A phenylalanine in a loop stood out at this otherwise helical site, on a four-helix bundle protein from the Patescibacteria group. The binder was a nanobody, numbered here sequentially along its chain. All structures and outcomes came from comparing computer predictions, and none was measured.

Target: MQDTQFHKELYELMDRYVNRVYDASKKFPKDELFGVTSQLRRAALSVVLNYIEGYARQRNAVLKNFLETSYGSLKESKYLIDFSFGRKYINDMEHKELIEFNDRIGRMLWGIFTKL

Starting nanobody: EVQLVESGGGLVQPGGSLRLSCAASGRGFIINIMAWYRQAPGKGRELVAGINSRGDTDYADSVKGRFTISRDNAKNTLYLQMNSLRPEDTAVYYCAADVFRRDPDTGPYRDNYIYWGQGTLVTVSS

Backbone model:
Amino acid sequence: MQDTQFHKELYELMDRYVNRVYDASKKFPKDELFGVTSQLRRAALSVVLNYIEGYARQRNAVLKNFLETSYGSLKESKYLIDFSFGRKYINDMEHKELIEFNDRIGRMLWGIFTKL
Amino acid sequence: EVQLVESGGGLVQPGGSLRLSCAASGRGFIINIMAWYRQAPGKGRELVAGINSRGDTDYADSVKGRFTISRDNAKNTLYLQMNSLRPEDTAVYYCAADVFRRDPDTGPYRDNYIYWGQGTLVTVSS
């Protein structure tokens, strides 16, 4: 089991990531409401929600499944961020910030996987 | 499964007001985005207003300043307050929701679904 400080840092990082995704996507074109806006926000929420739910379950096999889904959603959200940048929905500063969050979360999640 | 039920439609005179409601029911879901769409006779369905889980709103230019979207998270209910109604607002109004599943007994959260209500008719005529 990862120590309490590690989990606190990861949760806080995921929470900040989701909030930054919501802030950045607020200005997306209206015709993306149920398109890229929906998909990106869902993927970002999936990262944190599966992390929380995995650790609420007390079996390693269940935890692993939720964490793998969290990690997959993180990869999906990275693609959607890059796509949004290419569509000029987000600027260079927003893109760089979101990718930095994504990379940090990914390294921490991978660290958990190597111990399961 | 999620169900969306609209109510509050009816006949109203120009300049009048009407309040639409959309109740979302079901278990094991998180509503990410809710919106009102409308479809006038012979026209395509168009976005009227949207609201996300954080309360950020957006409006079609044709209704800005006259319509207000809101939601009551405790009741899972979406509202559309329509003021200064015009004949061109006559349409069937649909509630739509982008729903993210939260039921962990079906496994991890992976997918979202878009649900539509059956619509409620608003007629604005003198």

The binder surrounded that residue, target Phe34, with Ile33, Ala35, Tyr37, Ala96, Asp98 and Ile114. CDR2 faced target Tyr22 and its charged neighbours, while CDR3 lay along the helices.

## Variant 1: P108I/R110D/N112S

The P108I/R110D/N112S variant showed roughly unchanged predicted binding, so the start remained the running best. Binder Pro108 had rested against target Asn65, Phe66 and Thr69, while binder Arg110 and Asn112 supplied hydrogen bonds. The variant could not be placed reliably, leaving this tolerance unexplained.

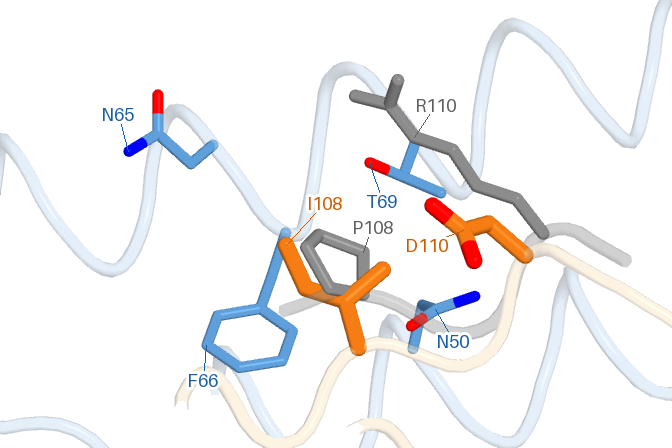
P108I and R110D near target Asn65, Phe66 and Thr69, with old side chains gray, new ones orange and target residues blue. Each close-up shows one of several predicted models, with close polar atoms joined by dashes; some don't hold up in repeat predictions, and the text doesn't count them.

## Variant 2: D58T/F100S

D58T/F100S was a predicted loss for binding and was dropped. It removed a carboxylate paired with target Lys30 and a ring covering target Arg42, Leu45, Ser46 and Leu49. Serine probably could not cover that surface, but the pose was uncertain and either mutation could have contributed.

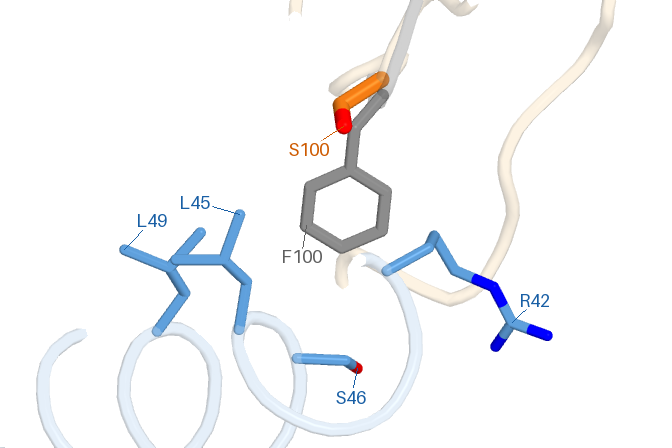
F100S beside target Arg42, Leu45, Ser46 and Leu49.

## Variant 3: P108L/R110D

P108L/R110D was expected to weaken the complex and was set aside. Binder Arg110 had hydrogen-bonded to target Thr69, which a short aspartate might not reach. Variant 1 also carried R110D without a net loss, however, and no dependable pose explained the difference.

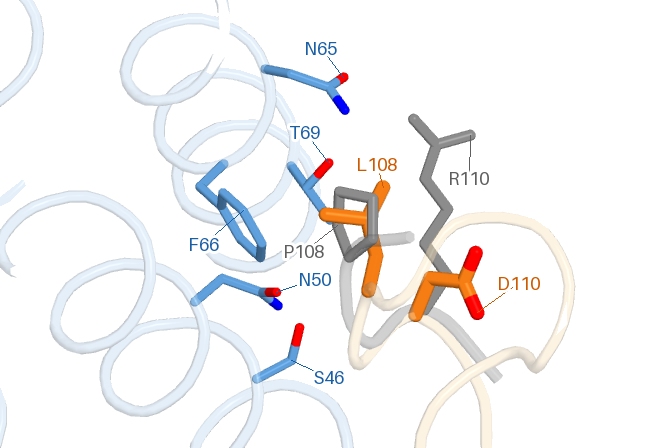
P108L and R110D near target Asn65, Phe66 and Thr69.

## Variant 4: N52D/N112S

After N52D/N112S, the binder showed a computed gain in affinity and became the running best. Binder Asp52 kept its contact with target Tyr22 and formed a salt bridge to target Arg41, where asparagine had only packed. That pairing plausibly outweighed the hydrogen bonds to target Ser38 lost at binder positions 112 and 98, though neither mutation was tested alone.

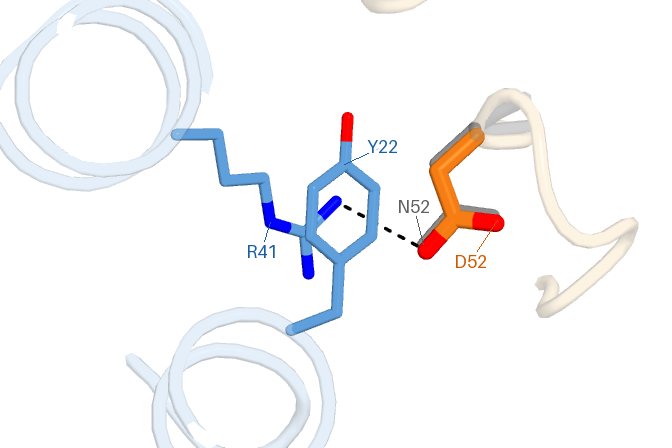
N52D with target Tyr22 and Arg41.

## Variant 5: D58E/G107L/P108I

D58E/G107L/P108I seemed to enhance modelled affinity, and all three mutations were carried forward. Binder Leu107 reached target Arg57, whereas glycine had only grazed target Phe66. Binder Ile108 stayed against target Phe66 and Thr69. Added nonpolar contact may have offset the salt bridge that binder position 58 lost with target Lys30.

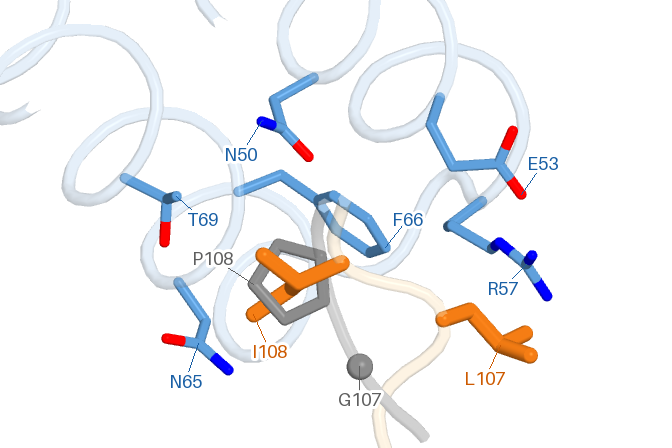
G107L and P108I near target Arg57, Phe66 and Thr69.

## Variant 6: I33F/R54F

I33F/R54F came out of the prediction as a probable large impairment and was discarded. Binder Ile33 had fitted against target Leu33, Phe34 and Ser38, and binder Arg54 had bonded to target Asn19 and Asp23. Crowding and lost polar partners were both plausible causes, with no trustworthy pose to check.

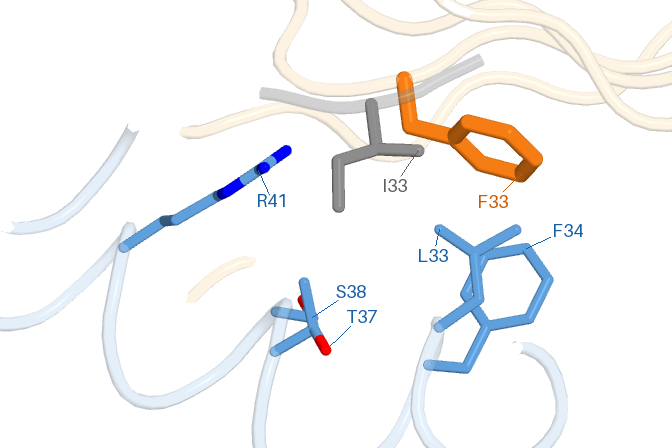
I33F beside target Leu33, Phe34 and Ser38.

## Variant 7: L107G/I108P

The L107G/I108P variant showed reduced predicted binding, so binder Leu107 and Ile108 stayed. Contacts with target Asn50 and Asn65 returned, but packing against target Arg57 disappeared, and binder Ile30 left target Leu49. Because D58E remained, this reversal supported the two loop mutations as a pair.

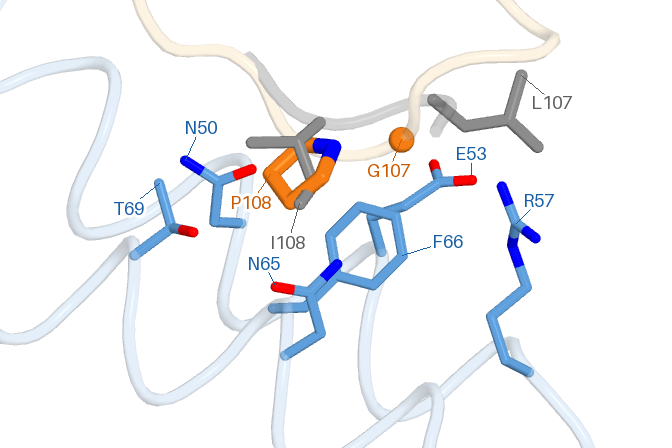
L107G and I108P near target Arg57, Asn65 and Phe66.

## Variant 8: I33V/D98E/F100L

I33V/D98E/F100L was a large computed loss for binding and was not kept. Binder Leu100 retained target Arg42 but lost target Leu45, Ser46 and Leu49. Binder Val33 no longer reached target Ser38, while binder Glu98 kept the same partners. The smaller hydrophobic side chains probably left the interface underfilled.

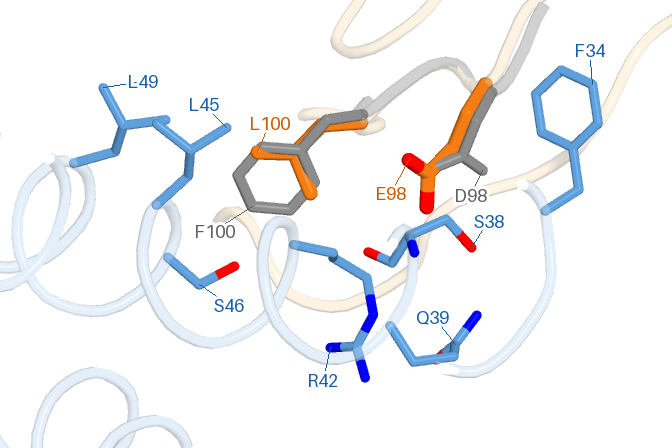
F100L and D98E with target Phe34, Ser38, Arg42 and Leu49.

## Variant 9: D52M/Y109N

D52M/Y109N was expected to weaken the complex greatly and was dropped. Methionine could not replace the salt bridge to target Arg41, and asparagine lacked the ring that had lain against target Leu49. Either loss could have mattered, although the variant's placement was unreliable.

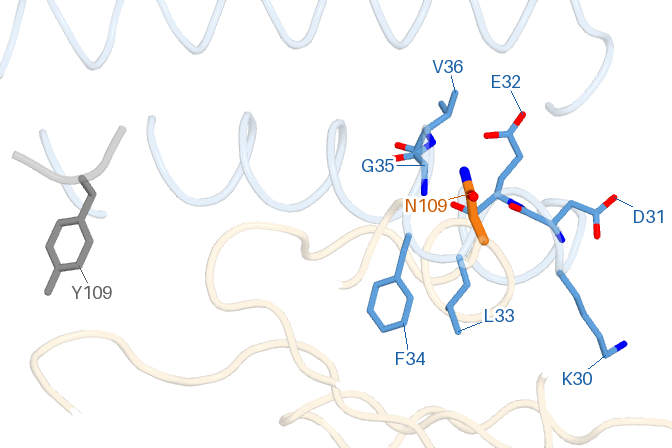
Y109N, laid onto the earlier design's pose, with target Lys30 through Val36.

## Variant 10: D52N/I108R/S112F

After D52N/I108R/S112F, predicted affinity fell far below that of the running best. The mutations neutralised the partner of target Arg41, introduced charge where isoleucine had met target Phe66, and added bulk where serine had met target Arg42. Without a credible pose, the cause stayed open.

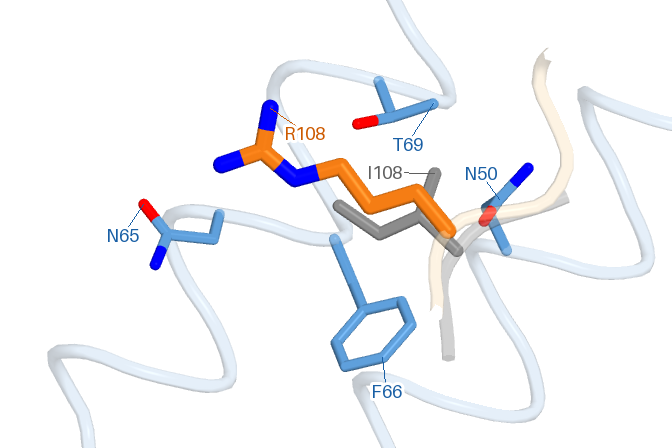
I108R near target Asn65, Phe66 and Thr69.

## Variant 11: A97T/R102K/S112D

A97T/R102K/S112D seemed to diminish modelled affinity sharply and was rejected. Binder Thr97 remained marginal, and binder Lys102 preserved the salt bridge to target Glu53. Binder Asp112 scarcely met target Arg42, which paired with binder Asp111 instead. Hydrogen bonds involving backbone atoms were lost at target Ser38, Arg42 and Ser46, suggesting that the binder's loops had shifted.

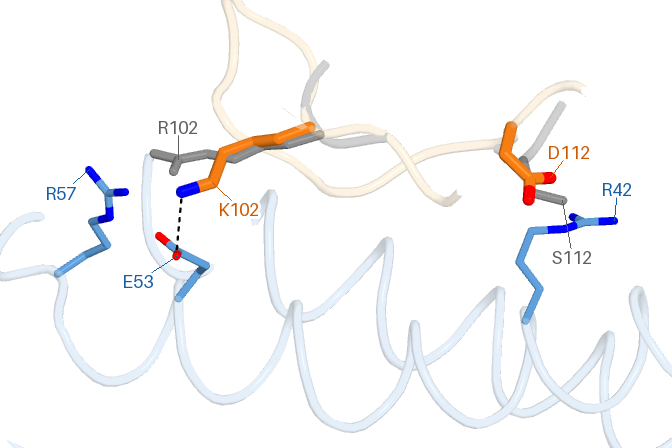
R102K and S112D with target Arg42, Glu53 and Arg57.

## Variant 12: S53L/Y109W

S53L/Y109W was computed to be a probable improvement and became the running best. Binder Leu53 traded a hydrogen bond to target Tyr22 for packing against that ring and target Leu45. Binder Trp109 kept the tyrosine's contacts, spread onto target Asn50 and Glu53, and hydrogen-bonded to the latter, presumably through its indole NH. Both covered more surface, so either could have helped.

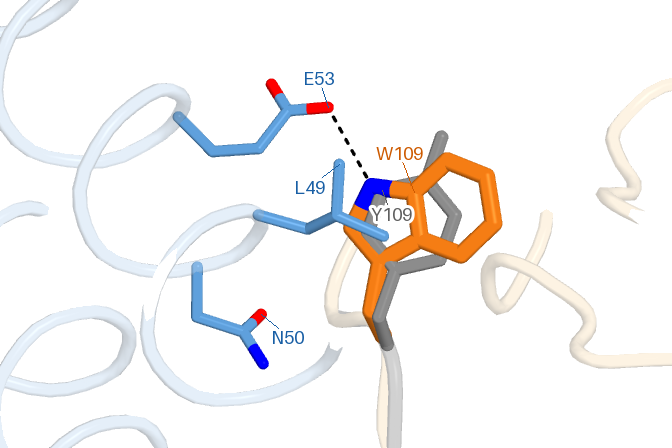
Y109W beside target Leu49, Asn50 and Glu53.

## Variant 13: I33T/L53F/R54N

The I33T/L53F/R54N variant showed greatly reduced predicted binding and was discarded. Binder Thr33 lost target Ser38, binder Phe53 found no consistent partner, and binder Asn54 gave up the bonds to target Asn19 and Asp23. CDR2 appeared to loosen around target Tyr22, which binder Asp52 also stopped packing against.

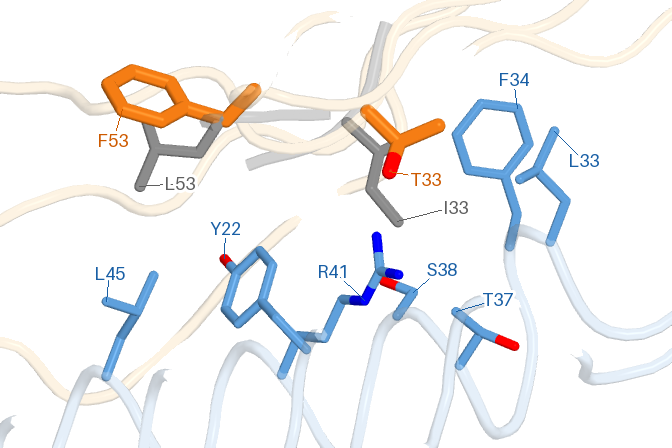
I33T and L53F with target Tyr22, Phe34, Ser38 and Leu45.

## Variant 14: F100W/T106V/L107F

F100W/T106V/L107F was a large predicted loss for binding and was not kept. Binder Trp100 met the same residues as phenylalanine had, and position 106 stayed peripheral. Binder Phe107 only brushed target Phe66, against which leucine had by then packed. Binder Ile30 lost target Leu49, and binder Trp109 its hydrogen bond to target Glu53, so extra bulk may have displaced neighbours.

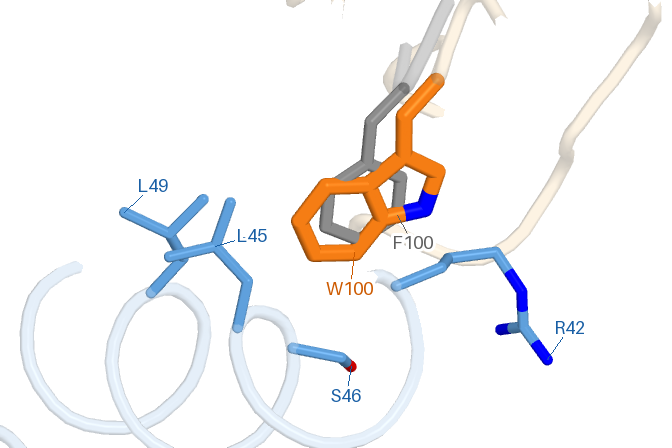
F100W beside target Arg42, Leu45, Ser46 and Leu49.

## Variant 15: T106S/I108L

T106S/I108L was expected to weaken the complex severely and was dropped. Binder Thr106 had hardly touched target Phe66, whereas binder Ile108 had sat against it and target Thr69. Both mutations removed beta-branching, which might have shaped the loop, but no reliable pose accounted for so large an effect.

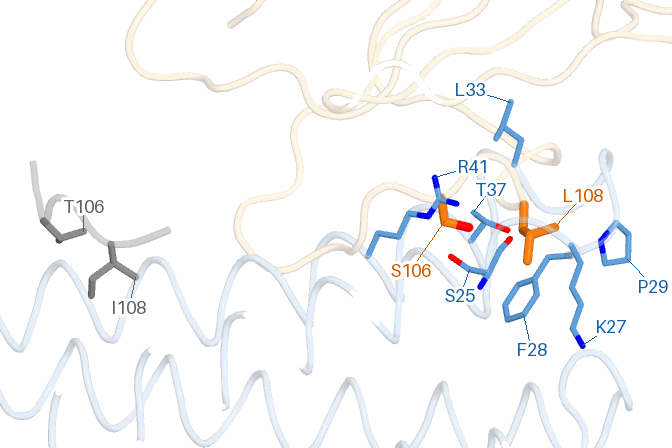
T106S and I108L, laid onto the earlier design's pose, with target Phe28, Pro29, Leu33 and Arg41.

## Variant 16: A35L/D52Y/D98F

After A35L/D52Y/D98F, computed affinity lay far below that of the running best. Binder Ala35 and Asp98 had both bordered target Phe34, so larger residues may have crowded its pocket. The charge partner of target Arg41 was also removed, and the uncertain pose could not separate these explanations.

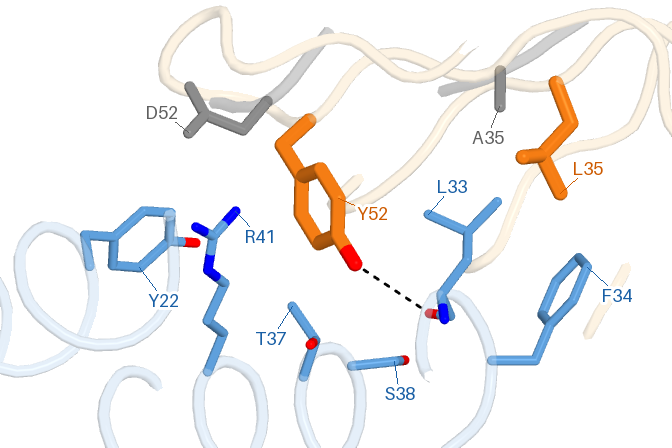
A35L and D52Y with target Tyr22, Phe34 and Arg41.

## What the predictions favored

Variant 12 was the overall best, with far better predicted binding than the start. It carried N52D/S53L/D58E/G107L/P108I/Y109W/N112S.

Final sequence: EVQLVESGGGLVQPGGSLRLSCAASGRGFIINIMAWYRQAPGKGRELVAGIDLRGDTEYADSVKGRFTISRDNAKNTLYLQMNSLRPEDTAVYYCAADVFRRDPDTLIWRDSYIYWGQGTLVTVSS

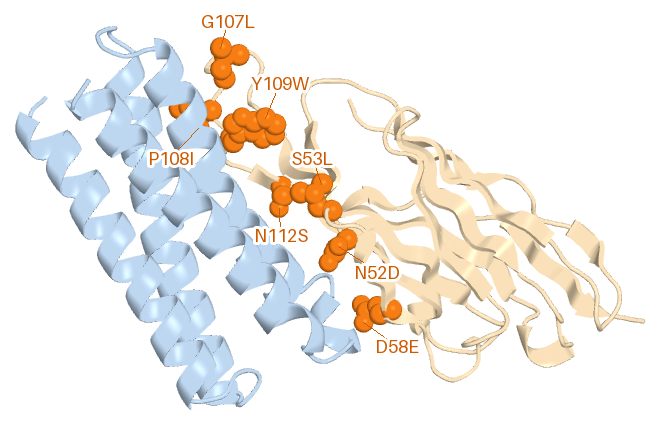
The whole final complex, target pale blue and binder pale orange, with side chains that differ from the start as orange spheres.

The predictions favored a snug pocket for target Phe34, with isoleucine at binder position 33, a small Ala35 and Asp98. Along the helices, they favored binder Phe100 over target Leu45 and Leu49, binder Trp109 beside target Glu53, and the binder's aliphatic Leu107 and Ile108 against target Phe66.

Around target Tyr22, the preferred arrangement combined a hydrophobic binder Leu53 with complementary charges: binder Asp52, Arg54 and Asp56 opposite target Arg41, Asp23 and Lys26, respectively. A small binder Ser112 sat against target Arg42.

The changes to avoid were resizing binder positions 33 or 100, removing the charge at 52 or 54, and adding bulk around target Phe34. Every variant combined mutations, so these preferences were firmer for groups of residues than for any single position.